Engineer: The surface this binder covers is a helix face and a neighbouring strand on bacterial cyclic pyranopterin monophosphate synthase.

The target sequence is MSDEKTFSHINASGQATMVDVGAKAVTAREAVACGRISMQAETIALLHRNALPKGNALEISRYAGIMAAKRTGELIPLCHPLGLDFVDVQITVASAHLEIEATARCHGKTGVEMEALTAVSVAALTLYDMCKAVDKTMVIGEIRLMKKTGGKSGEFVFVE

The starting minibinder, 64 residues long, is MTLEEEYEALFQKYKNDPEGLQELQDKIMRHVSSGKATDADFPIGLKYLMMIMAAKFRLEEAKQ

Here is the predicted structure of the unmutated complex.
């Protein structure tokens, strides 16, 4: 292996810069990201009864994640602005945490992994905001890329 | 008809109908999930999602 891996946003001078994608082909691109937020059992019970002060936290958090994914180019300084063809956020309720999964798709010259990761992150923050009046112990964590497809480097699948 | 006018008309039609409210919620979510939603659509969608959630909560309380 003669080639050294480098950071994608660092030029030969070691300065942060946007990746030049002008020569890349437009392809169908998909990314899936996941994360979780831990909660007390009492908070989970309130979510099931839709009894939290700010209304239905799950749907609002999904909406916030979707919106954030579409604005990732405004939030992550070195990401190219993208037109997403599809983005969704799903939230699964477990006994002591919520699992958050975001899917993003586009036809473009760059992958959509940052959009999926941003969606998960903002959905988690929105869940935190909606539940913080009743739970001070929540931890957002395990935000990770689970899958990406459609770039020259091929498919990536996270193995736990 | 603007997006806001469409959502208002559907909300008024369905405000006492839990299944209709769910259909409108799903319509809003499908729109923002698609590539067709503009930045201006997001405040509108959020407004009607909040109104739908309040209406569903009111209808569930009336059953108890």
């Amino acid at each position: 292996m003669s080639d050294e891996k480098t950071f994608s946003h660092i030029n030969a001078s070691g300065q942060a810069t946007m990746v030049d994608v002008g020569a890349k082909a437009v392809t169908a691109r998909e990314a899936v990201a996941c994360g979780r937020i831990s909660m007390q059992a009492e908070t989970i019970a309130l979510l099931h009864r839709n009894a939290l002060p700010k209304g239905n936290a799950l749907e609002i958090s999904r909406y916030a994640g979707i919106m954030a994914a579409k604005r990732t180019g405004e939030l992550i300084p070195l990401c190219h602005p993208l037109g997403l063809d599809f983005v969704d956020v799903q939230i699964t309720v477990a006994s002591a945490h919520l699992e958050i999964e975001a899917t993003a798709r586009c036809h473009g010259k760059t992958g959509v992994e940052m959009e999926a990761l941003t969606a998960v992150s903002v959905a988690a923050l929105t869940l935190y905001d909606m539940c913080k009046a009743v739970d001070k112990t929540m931890v957002i964590g395990e935000i990770r890329l689970m899958k990406k497809t459609g770039g020259k480097s091929g498919e990536f699948v996270f193995v736990e | 008809m603007t997006l806001e006018e469409e959502y208002e008309a559907l909300f008024q039609k369905y405000k006492n109908d839990p299944e209709g409210l769910q259909e409108l919620q799903d319509k809003i979510m499908r729109h923002v999930s698609s590539g067709k939603a503009t930045d201006a659509d997001f405040p509108i969608g959020l407004k009607y999602l909040m109104m739908i959630m309040a209406a569903k909560f009111r209808l569930e309380e009336a059953k108890q």

How should I read the comparisons?

Analyst: Structures and binding outcomes alike are computed, not measured, and may be mistaken. Each trial is compared with the reference, meaning the best design so far. At the start, the binder's second and third helices lie against the target helix, while the end of its second helix and the following loop meet the strand.

Engineer: What does F42Y, in the third helix, do?

Analyst: Predicted binding is about the same, so the reference stays. Binder Phe42 lies against target Tyr63, Met67 and Lys70. Tyrosine keeps the first two and the backbone hydrogen bond to Tyr63, but loses Lys70, and binder Ser33 slips off target Phe86. The added hydroxyl finds no evident partner.

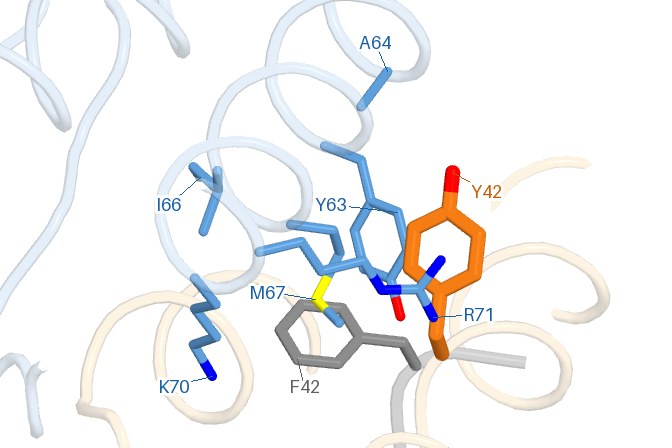
F42Y is shown with the old side chain in gray, the new one in orange, and target residues including Tyr63, Met67 and Lys70 in blue. Throughout, dashed lines are the polar contacts of just the one model drawn; some don't hold up in repeat predictions, and the text doesn't count them.

Engineer: And M50L, further along that helix?

Analyst: It scores level with the reference and is not kept. Binder Met50 rests against target Ile60, which the shorter leucine only grazes. That contact seems to contribute little.

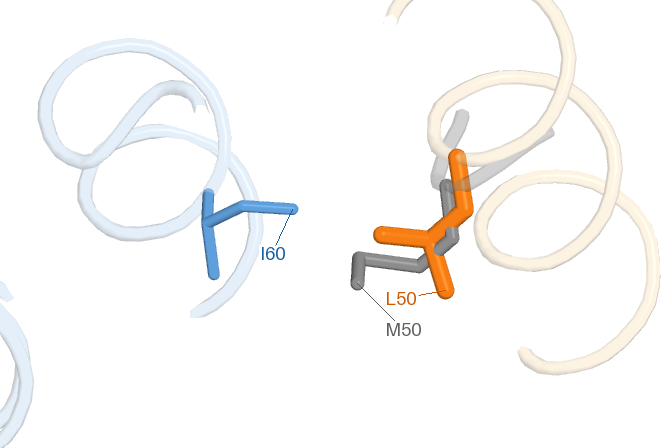
M50L is shown beside target Ile60.

Engineer: What about S33K, at the end of the second helix?

Analyst: This replacement is predicted to strengthen binding and is carried forward. Binder Ser33 touches target Phe86 and hydrogen bonds to the Val87 backbone through both its backbone and its side chain. Lysine gives up the side-chain bond but reaches target Ile66 and forms a salt bridge with Asp88. Binder Phe42 also gains target Ile66. These gains probably outweigh the nearby positive charge of target Arg62 and the lost packing of binder Gln25 against target Glu59 and binder Met50 against target Ile60.

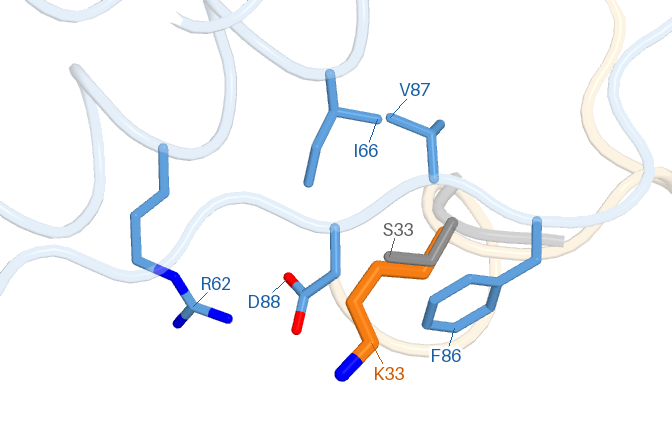
S33K is shown with target Arg62, Ile66, Phe86, Val87 and Asp88.

Engineer: How does F57Q, late in the third helix, fare?

Analyst: It scores above the reference, so Gln57 stays. Neither residue makes a lasting contact with the target, and the contacts do not explain the gain.

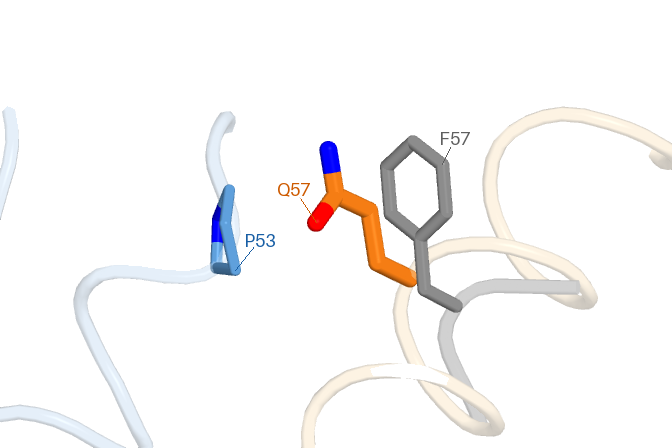
F57Q is shown with target Pro53.

Engineer: What happens with G35I, in the loop?

Analyst: Predicted binding is far weaker, and glycine is retained. Binder Gly35 makes a backbone hydrogen bond with the backbone of target Asp85, whereas the variant cannot be placed reliably. Glycine allows backbone angles that a branched residue resists, so isoleucine may distort the loop or crowd the strand.

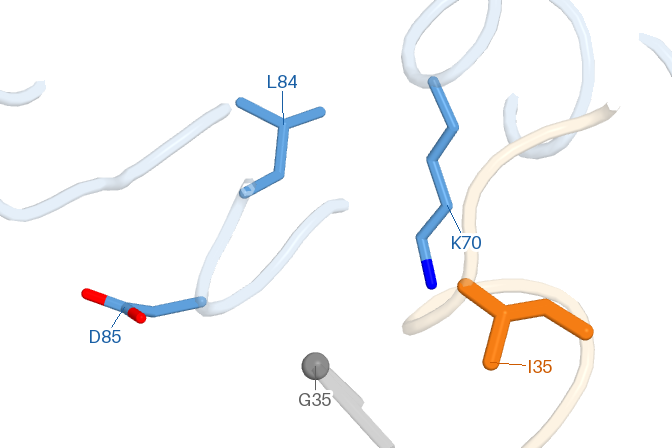
G35I is overlaid on the earlier design's pose, with target Lys70, Leu84 and Asp85.

Engineer: And V32Y, in the second helix?

Analyst: That scores far below the reference and is dropped. Binder Val32 nestles against target Tyr63 and Ile66, with its backbone hydrogen bonded to Lys70. No dependable arrangement emerges for tyrosine, whose ring is probably too large for the space.

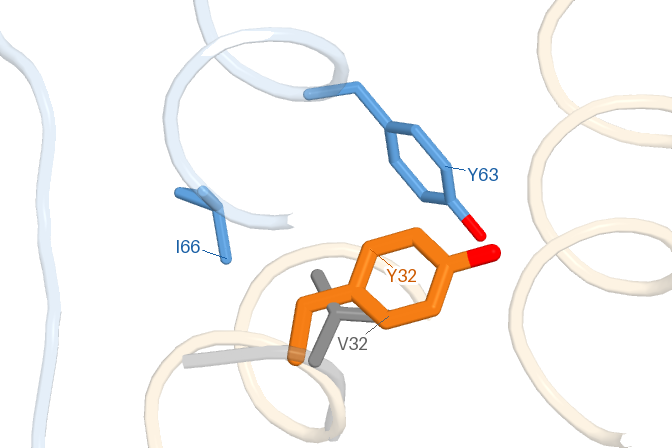
V32Y is overlaid on the earlier design's pose, with target Tyr63 and Ile66.

Engineer: What does M29H do, a turn earlier?

Analyst: It is predicted to weaken binding greatly, so methionine stays. Binder Met29 lies along target Glu59, Arg62 and Tyr63, while the histidine variant's placement is uncertain. A flexible, nonpolar chain may follow this surface in a way that a rigid, polar ring cannot.

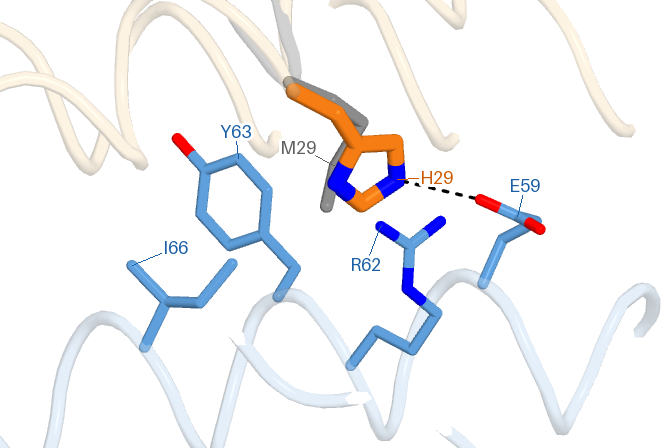
M29H is shown with target Glu59, Arg62, Tyr63 and Ile66.

Engineer: How about M53L, in the third helix?

Analyst: Predicted binding is stronger, and Leu53 joins Lys33 and Gln57 in the reference. Going into this trial, binder Met53 touches only target Asn56. Leucine keeps that contact and also meets Ile60, as methionine does in the starting design. Its compact, branched side chain plausibly sits more steadily on this nonpolar spot.

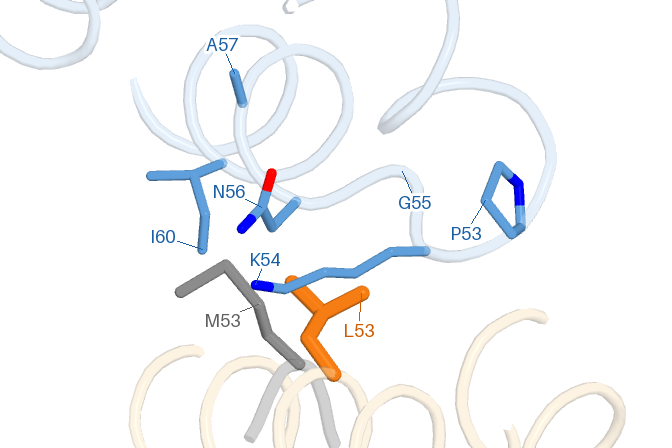
M53L is shown with target residues including Asn56, Ala57 and Ile60.

Engineer: What comes of K33S together with F42W?

Analyst: The pair scores below the reference and is set aside. Binder Ser33 regains its side-chain bond to the target Val87 backbone but loses the Asp88 salt bridge and the packing against Ile66 and Val87. Binder Trp42 holds target Tyr63 and Met67 but loses Ile66 and Lys70, while binder Met29 gains contact with target Tyr63. Undoing S33K probably costs something, given its earlier result, but tryptophan's share cannot be separated.

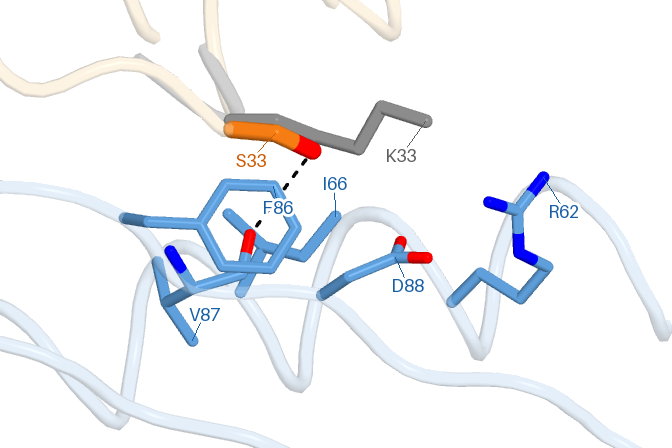
K33S is shown with target Arg62, Ile66, Phe86, Val87 and Asp88.

Engineer: And G45I, within the third helix?

Analyst: Predicted binding is much weaker, so the reference stands. Binder Gly45 only brushes target Tyr63, and the variant has no trustworthy placement. Having no side chain here may be what leaves room for the target's ring.

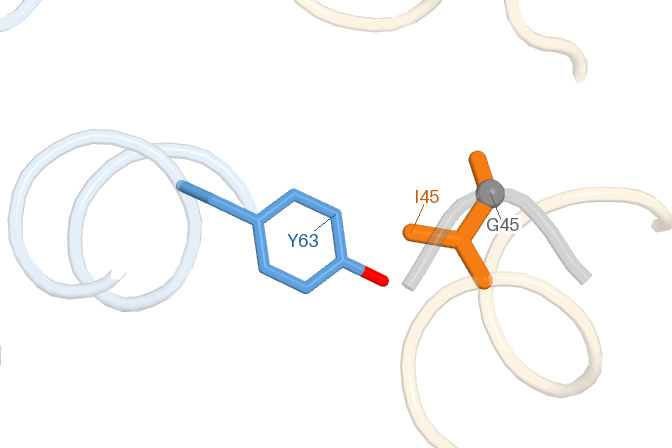
G45I is shown beside target Tyr63.

Engineer: What about I28Q in the second helix, combined with L53K?

Analyst: Together they are predicted to weaken binding, and neither is kept. Binder residue 28 only skims target Tyr63 in either form. Binder Lys53 trades the contacts with target Asn56 and Ile60 for a hydrogen bond to the backbone of target Pro53. Target Tyr63 loses its bonds to the backbones of binder Phe42 and Leu46, engaging binder Gln25 and Met29 instead, and binder Asp39 is no longer close to target Glu74. The lost packing and rearranged bonds may explain the decline, but neither replacement is isolated.

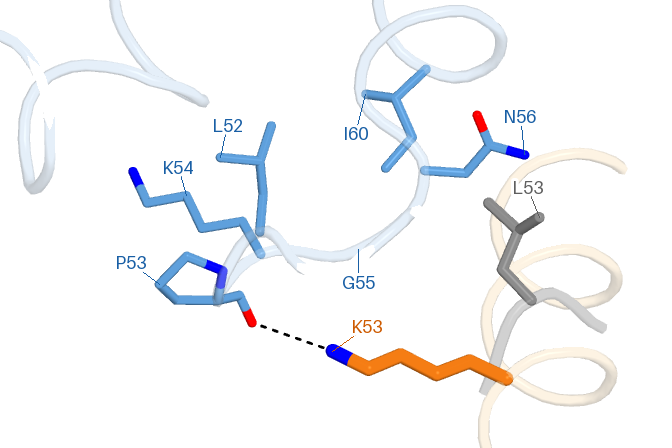
L53K is shown with target residues including Pro53, Asn56 and Ile60.

Engineer: How do G45W and L53Y do together?

Analyst: They score far below the reference and are discarded. Binder Gly45 sits at the edge of target Tyr63, and binder Leu53 against target Asn56 and Ile60. With both large rings, the complex is too uncertain to assign contacts. Crowding at position 45 would agree with G45I, though the new tyrosine could contribute too.

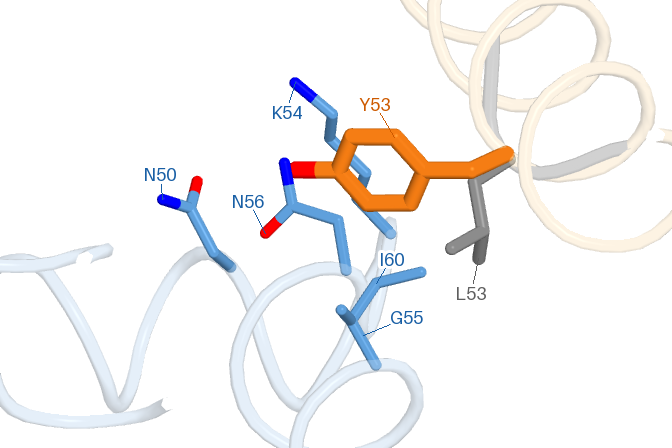
L53Y is overlaid on the earlier design's pose, with target residues including Asn50, Asn56 and Ile60.

Engineer: What does L53A do alone?

Analyst: Predicted binding is weaker, so leucine remains. Alanine still touches target Asn56 but falls short of Ile60, and binder Phe42 loses target Ile66. Alongside M53L, this suggests that reaching Ile60 from this position matters.

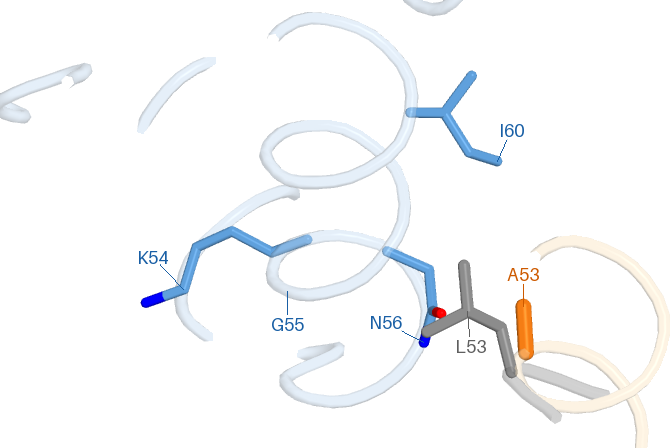
L53A is shown with target Lys54, Gly55, Asn56 and Ile60.

Engineer: And L46I, in the middle of the third helix?

Analyst: It scores below the reference and is not adopted. Both residues lie against target Tyr63 and hydrogen bond to it through the backbone, but binder Phe42 again loses target Ile66. Isoleucine branches closer to the backbone and suits helices less well, which may shift the local fit.

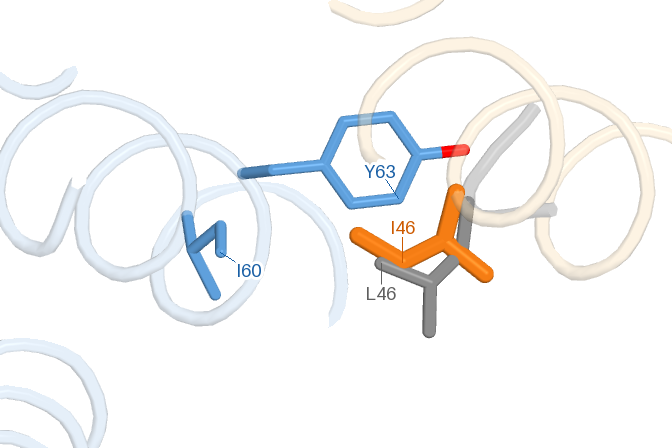
L46I is shown with target Ile60 and Tyr63.

Engineer: What does V32Y do now that the reference carries Leu53?

Analyst: Once more, predicted binding is far weaker, and valine stays. Its fit against target Tyr63 and Ile66 gives way to an unreliable placement. The change at binder position 53 apparently makes no room for a ring here.

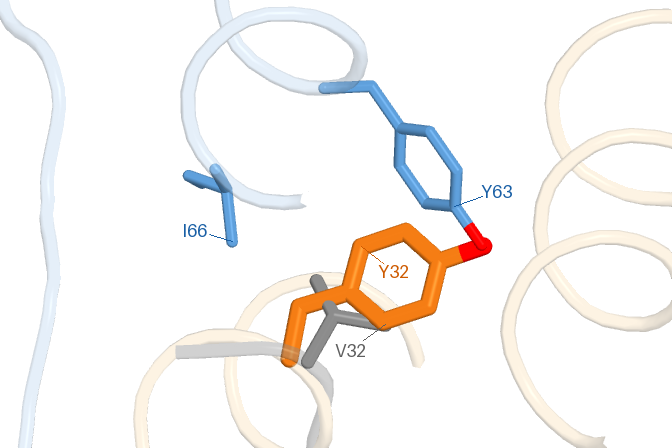
V32Y is laid onto the earlier design's pose beside target Tyr63 and Ile66.

Engineer: What about D39L with F42L, both early in the third helix?

Analyst: The pair is predicted to strengthen binding and becomes the reference. Binder Asp39 sits near target Glu74, another negative charge. Leucine removes that pairing and leans on target Lys70, whose long side chain offers nonpolar surface. Binder Leu42 keeps the backbone bond to target Tyr63 and the contacts with Met67 and Lys70, giving up packing against Tyr63 and Ile66 while gaining Arg71. Charge relief and a different fit could both help, and neither replacement can take the credit alone.

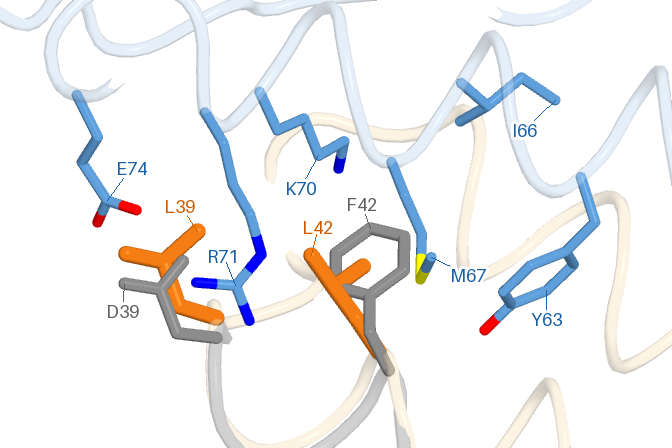
D39L and F42L are shown with target residues including Met67, Lys70, Arg71 and Glu74.

Engineer: Which design is best overall?

Analyst: The one carrying S33K, D39L, F42L, M53L and F57Q. Its predicted binding is far stronger than the start's, and its interface is modelled with confidence.

Its sequence is MTLEEEYEALFQKYKNDPEGLQELQDKIMRHVKSGKATLADLPIGLKYLMMILAAKQRLEEAKQ

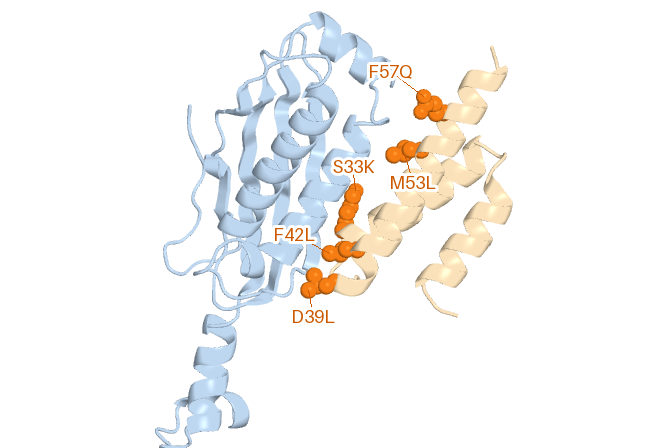
The whole final complex is shown with the target in pale blue, the binder in pale orange, and side chains that differ from the start as orange spheres.

Engineer: So what does this target want from a binder?

Analyst: The predictions favor moderately sized nonpolar side chains along the target helix. Binder Val32, Leu46 and Leu49 surround target Tyr63, which also hydrogen bonds to the binder's backbone. Toward one end, binder Leu53 covers target Ile60, and binder Gln25 hydrogen bonds to target Glu59. Toward the other, binder Leu39 and Leu42 are favored as a pair, covering target Met67, Lys70 and Arg71 without placing an acid beside Glu74.

Along the strand, they favor backbone hydrogen bonds from binder Lys33 and Gly35 to target Val87 and Asp85, with the lysine's positive charge meeting target Asp88. Glutamine is preferred over phenylalanine at binder position 57, for no reason visible in the contacts.

On the binder, the predictions argue most strongly against bulk in place of Gly35 or Gly45, tyrosine in place of Val32, and histidine in place of Met29. They also disfavor isoleucine at position 46 and a side chain at position 53 too short to reach target Ile60.